# Mutating an antibody Fv against a MORN repeat protein

The starting design is an antibody Fv that lies across the strands and connecting loops of its target, a MORN repeat variant from Conexibacter.

Target sequence: MSAIEFHDDHGRLHRDDGPARILPSGRQEWWRHGQLHREDGPAIVHANGSVKWYRNGRRHRVGAPACVYVNGTEKWYENGLRHRLDGPAATYPDGRRSWFVDGVEVRAPQRPRR

Starting design: VH: QVQLVQSGAEVKKPGSSVKVSCKASGYSITDLLINWVRQAPGQGLEWIGQIYGNANVANYNAKFQGRVTITVDKSTTTAYMELSSLRSEDTAVYFCAGLNILTSGKNKEYWGQGTTVTVSS VL: DIQMTQSPSSLSASVGDRVTITCKASQDIYSNLAWYQQKPGKAPKFLIYYASFRAWGVPDRFSGSGSGTDFTLTISSLQPEDFATYFCQQNKEVPFTFGQGTKLEIK

Binder residues are marked VH or VL, and numbering is sequential along each chain. CDR-H2 meets target Gln28, Trp30, Arg38 and Val45, while CDR-H3 reaches target Val51, Trp53 and Glu74. VL mostly touches target loops, including Ser25, Ala47 and Asn71. Every structure and outcome here is computed, and nothing has been measured.

## Phenylalanine at VH 54 and leucine at VL 94

With phenylalanine in place of VH Asn54 and leucine in place of VL Val94, does predicted binding drop? No, it climbs.

In CDR-H2, VH Asn54 hydrogen-bonds to target Arg38, whereas phenylalanine packs against Arg38 and Asp40. The arginine gains a hydrogen bond from VH Tyr52. In CDR-L3, leucine trades valine's backbone hydrogen bond with target Ser25 for packing against Ser25 and Ala47. More buried nonpolar surface may explain the gain, though neither mutation can be credited alone. Both are carried forward.

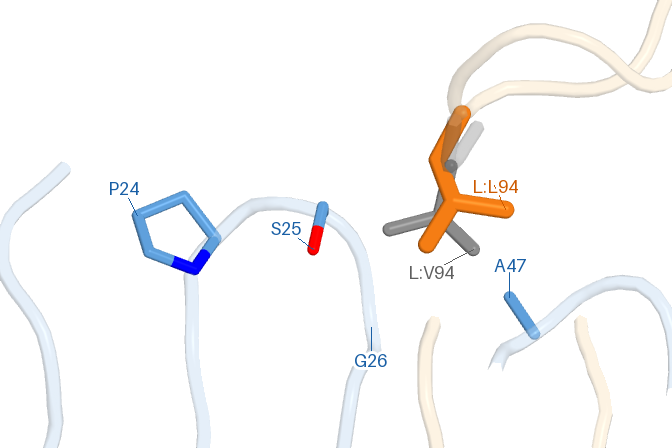
Leucine (orange) in place of VL Val94 (gray), with target Pro24, Ser25, Gly26 and Ala47 in blue. The close-ups each come from a single predicted structure, whose polar contacts are dashed; only those that persist from model to model count as bonds in the text.

## Leucine at VH 55

Is it true that leucine in place of VH Ala55 gives poorer binding than the best design so far? Yes, predicted binding is far poorer.

This CDR-H2 alanine touches target Pro19 and Trp30, but leucine keeps only Trp30. Despite some new contacts elsewhere, VH Tyr52 loses target Trp30 and Arg38, and VH Gln50 stops packing against target Ala47. The larger side chain probably displaces the loop. Alanine stays.

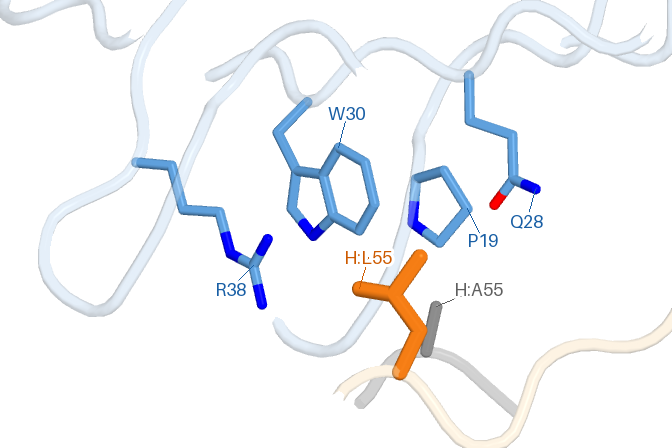
Leucine in place of VH Ala55, with target Pro19, Gln28, Trp30 and Arg38.

## Phenylalanine at VH 52

Is phenylalanine in place of VH Tyr52 bad news for binding? Yes, the prediction is worse.

The CDR-H2 tyrosine rests against target Trp30 and Val45 and hydrogen-bonds to Arg38. Phenylalanine, lacking the hydroxyl, touches Gln28 and Val45. Nearby, VH Phe54 exchanges target Asp40 for Val45, which VH Ile101 releases. The contacts do not reveal which change matters most, and the mutation is dropped.

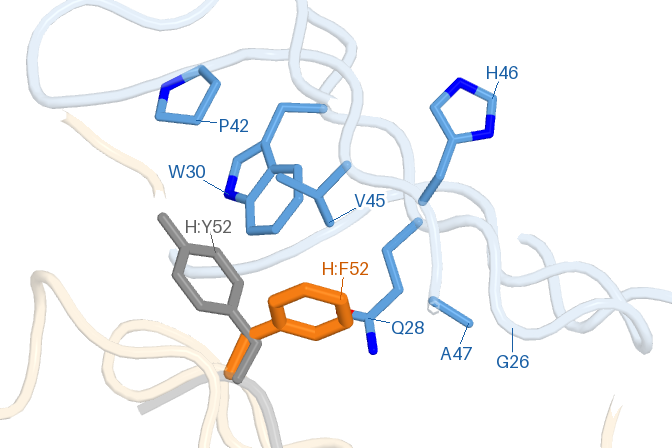
Phenylalanine in place of VH Tyr52, with target residues including Gln28, Trp30 and Val45.

## Isoleucine at VH 52

Does isoleucine in place of VH Tyr52 push predicted affinity up or down? Down.

Of tyrosine's target partners, isoleucine keeps only Val45. Two more hydrogen bonds disappear, from VH Val57 to target Gln28 and from VH Asn59 to target Gly26. The branched side chain may unsettle the rest of CDR-H2, and it is not kept.

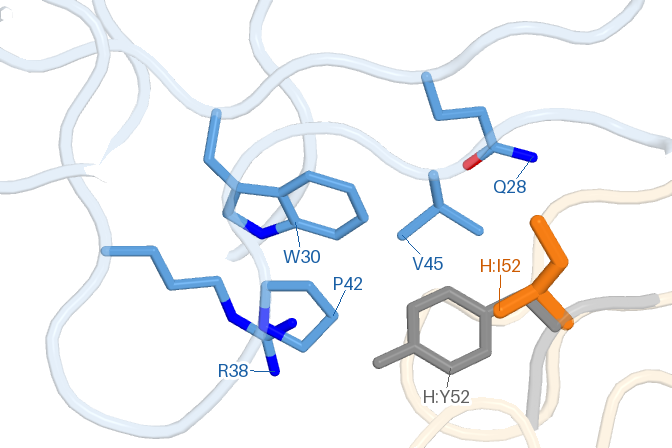
Isoleucine in place of VH Tyr52, with target residues including Trp30, Arg38 and Val45.

## Phenylalanine at VH 105 and glutamine at VL 50

How do phenylalanine in place of VH Gly105 and glutamine in place of VL Tyr50 change affinity? They are predicted to lower it sharply.

In CDR-H3, the glycine backbone hydrogen-bonds to target Glu74, while phenylalanine finds no lasting partner. In CDR-L2, glutamine keeps tyrosine's contact with target Asn71 and adds Val70. Glycine may allow a backbone shape that phenylalanine resists, but this round cannot separate the mutations. Both are dropped.

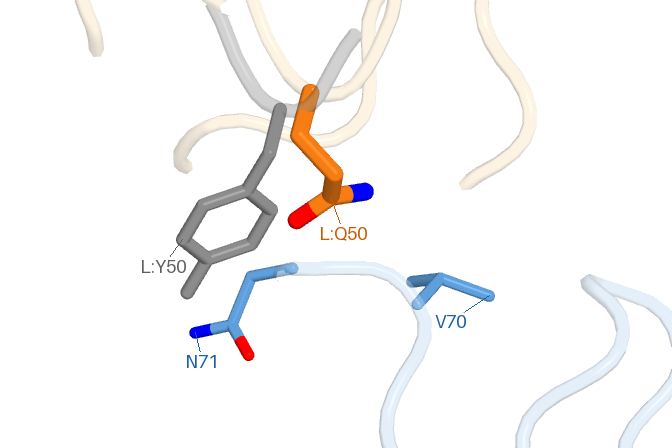
Glutamine in place of VL Tyr50, with target Val70 and Asn71.

## Tyrosine at VL 96

Consider tyrosine in place of VL Phe96: does predicted binding drop? Yes, steeply.

This CDR-L3 phenylalanine sits against target Ala47. With tyrosine, the binder cannot be placed reliably, so there are no new contacts to compare. Perhaps a snug, nonpolar site cannot accommodate the hydroxyl. Phenylalanine stays.

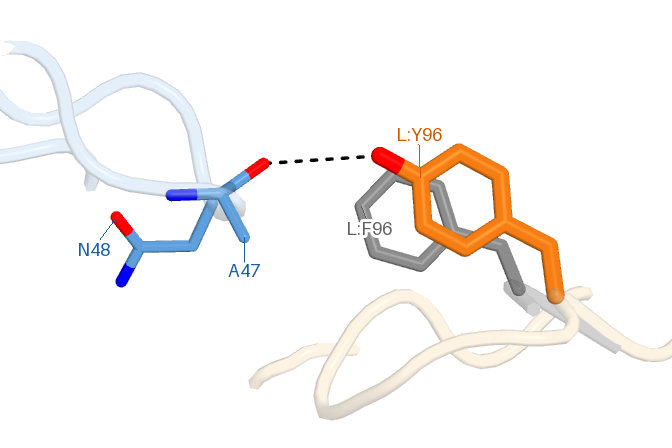
Tyrosine in place of VL Phe96, with target Ala47 and Asn48.

## Alanine at VL 50

A colleague suspects that alanine in place of VL Tyr50 weakens binding. Is that so? No, predicted binding is comparable.

Alanine still touches target Asn71, suggesting that the ring is dispensable. Elsewhere, VL Asn91 gains contact with target Asn48, while VH Val57 loses its hydrogen bond to target Gln28. With no clear gain, tyrosine stays.

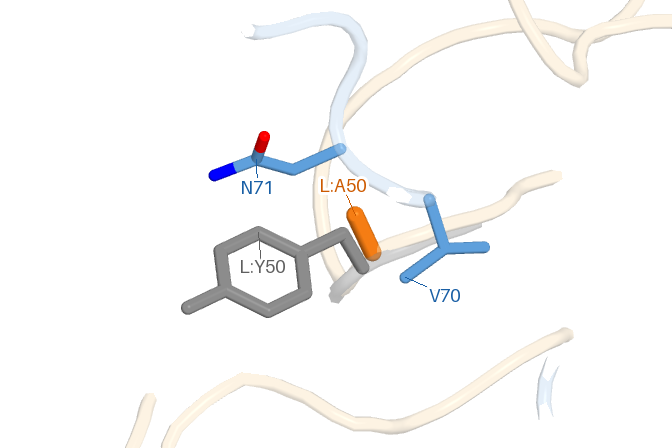
Alanine in place of VL Tyr50, with target Val70 and Asn71.

## Methionine at VL 50 and tryptophan at VL 94

Are methionine in place of VL Tyr50 and tryptophan in place of VL Leu94 bad news? Yes, predicted binding is far worse.

Beforehand, tyrosine touches target Asn71, and leucine touches target Ser25 and Ala47. Afterward, the binder's position is too uncertain to read contacts from. Since VL 50 tolerates alanine, crowding by tryptophan is plausible, but methionine cannot be cleared. Neither is kept.

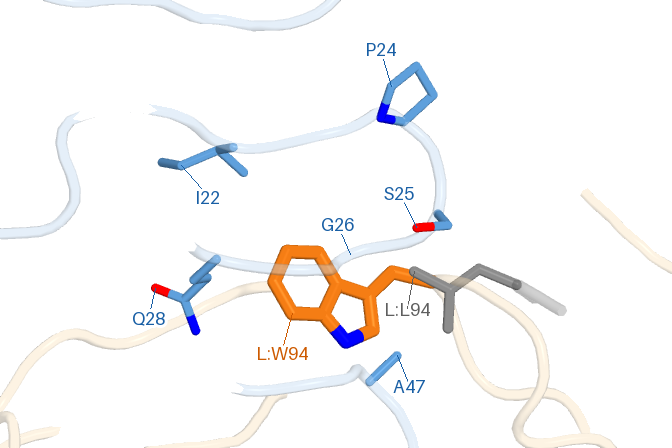
Tryptophan in place of VL Leu94, with target residues including Ser25, Gly26 and Ala47.

## Isoleucine at VL 96

Which way does isoleucine in place of VL Phe96 move predicted affinity? Down, by a long way.

The original ring meets target Ala47, whereas the variant yields no trustworthy arrangement of the complex. Isoleucine is also nonpolar, so shape probably matters along with hydrophobicity. The mutation is dropped.

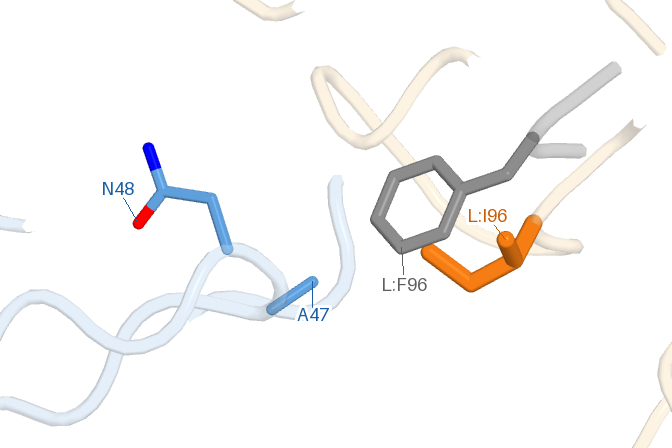
Isoleucine in place of VL Phe96, with target Ala47 and Asn48.

## Serine at VL 49

How does serine in place of VL Tyr49 change affinity? It is predicted to leave it about the same.

This framework tyrosine only grazes target Val70, and serine just brushes Val70 and Asn71. Contacts elsewhere come and go: VH Ser104 gains target Pro65, for example, and VH Lys106 loses target Val70. The position seems peripheral, and tyrosine stays.

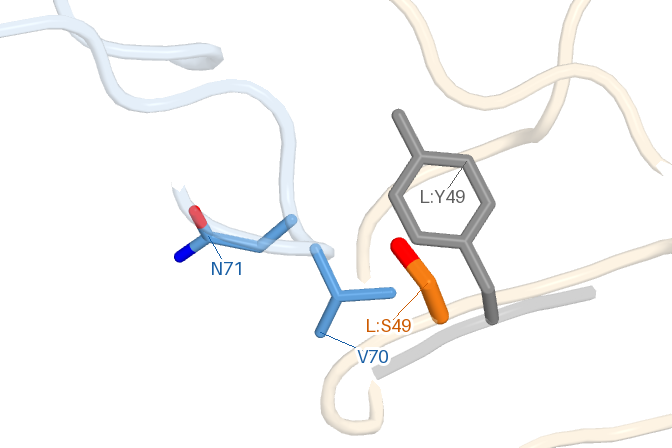
Serine in place of VL Tyr49, with target Val70 and Asn71.

## Proline at VH 52

Were the binder to carry proline in place of VH Tyr52, how would it fare against the best design so far? It is predicted to bind better.

Proline gives up target Trp30 and Arg38 and touches Gln28 and Val45, just as phenylalanine does here, so the Arg38 hydrogen bond is not essential. The difference may lie with VH Phe54, which again exchanges target Asp40 for Val45 but now also gains Trp30 and Pro42. A compact, rigid proline may shape the loop and leave room for that ring. It is carried forward.

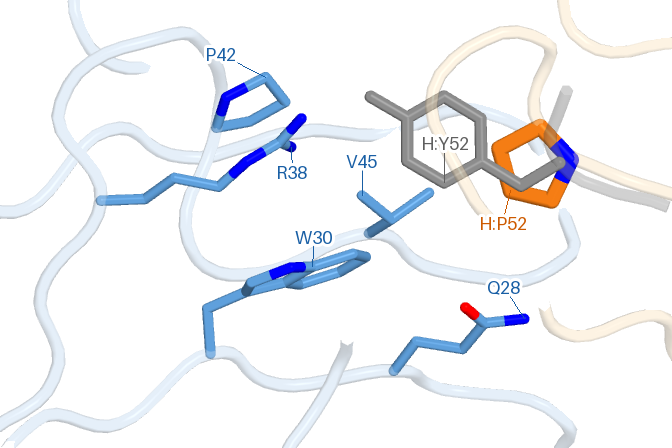
Proline in place of VH Tyr52, with target Gln28, Trp30, Arg38, Pro42 and Val45.

## Aspartate at VH 56

Judge aspartate in place of VH Asn56: does predicted binding fall? No, it rises.

This CDR-H2 asparagine hydrogen-bonds to the backbone of target Asp17. Aspartate instead forms a salt bridge with target Arg15. The gain probably comes from adding a complementary charge with almost no change in size. Aspartate is carried forward.

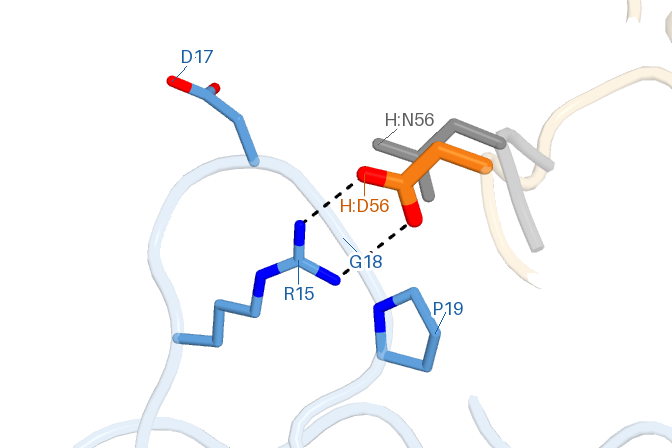
Aspartate in place of VH Asn56, with target Arg15, Asp17, Gly18 and Pro19.

## Isoleucine at VL 96, alongside VH Pro52 and Asp56

Is it true that isoleucine in place of VL Phe96 weakens the updated design? Yes, predicted binding is worse than for the best design so far.

Isoleucine loses the ring's contact with target Ala47 and finds no stable replacement. VL Leu94 also releases target Ser25, and VH Leu102 loses its backbone hydrogen bond to target Arg61. The smaller side chain apparently cannot fill the space, so phenylalanine stays.

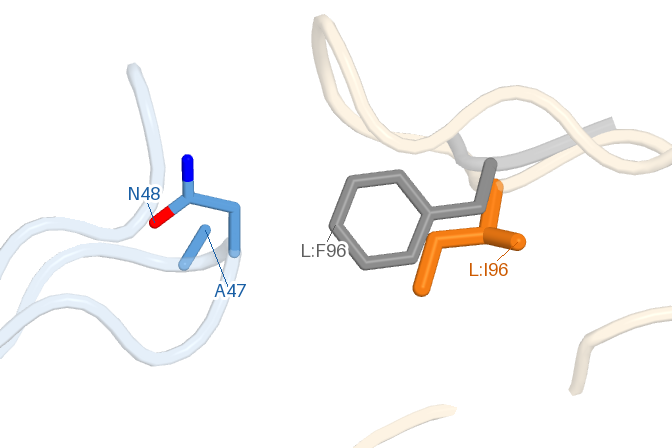
Isoleucine in place of VL Phe96, shown with target Ala47 and Asn48.

## Phenylalanine at VH 32 and glutamine at VH 99

Are phenylalanine in place of VH Leu32 and glutamine in place of VH Leu99 bad news? No, predicted binding holds about steady.

At VH 32, in CDR-H1, neither side chain engages the target consistently. At VH 99, in CDR-H3, leucine skims target Asn48 and Gly49, and glutamine makes no lasting contact. There seems little to gain or lose, and neither mutation is kept.

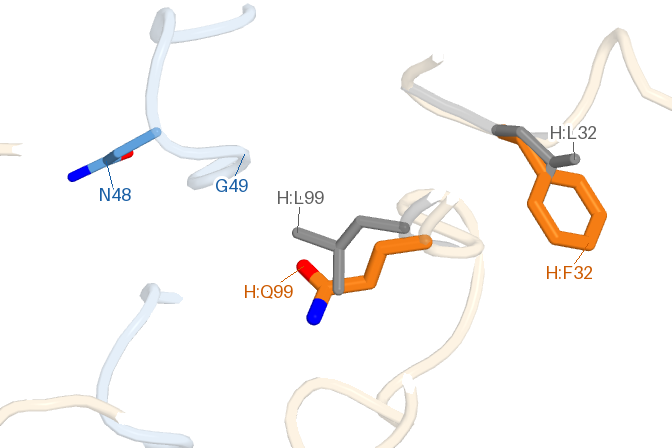
Glutamine in place of VH Leu99 and phenylalanine in place of VH Leu32, with target Asn48 and Gly49.

## The resulting design

The best design overall carries VH Pro52, Phe54 and Asp56 with VL Leu94. It is predicted to bind far better than the starting design, and its interface is modelled with confidence.

Final sequence: VH: QVQLVQSGAEVKKPGSSVKVSCKASGYSITDLLINWVRQAPGQGLEWIGQIPGFADVANYNAKFQGRVTITVDKSTTTAYMELSSLRSEDTAVYFCAGLNILTSGKNKEYWGQGTTVTVSS VL: DIQMTQSPSSLSASVGDRVTITCKASQDIYSNLAWYQQKPGKAPKFLIYYASFRAWGVPDRFSGSGSGTDFTLTISSLQPEDFATYFCQQNKELPFTFGQGTKLEIK

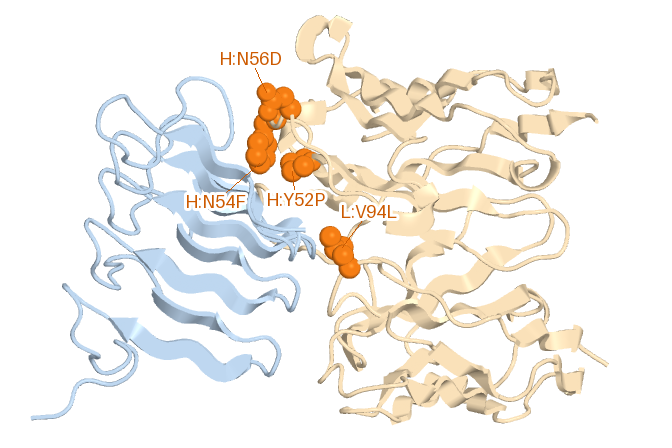
The whole final complex, with the target pale blue, the binder pale orange and the mutated side chains as orange spheres.

## What this target wants from a binder

In CDR-H2, the predictions favor proline at VH 52, a small residue at VH 55 and a negative charge at VH 56 facing target Arg15. The aromatic ring of VH Phe54 covers target Trp30, Arg38, Pro42 and Val45. In CDR-L3, they favor VL Phe96 against target Ala47, with VL Leu94 spanning Ser25 and Ala47, although the benefit of this leucine and VH Phe54 is only seen jointly.

CDR-H3 adds nonpolar packing from VH Ile101 and Leu102 onto target Val51 and Trp53, though no round tests those positions. VL 49 and VL 50 each tolerate a smaller side chain.

The predictions argue against leucine at VH 55, phenylalanine or isoleucine at VH 52, and tyrosine or isoleucine at VL 96. Large aromatics at VH 105 and VL 94 are also suspect, on the weaker evidence of paired mutations.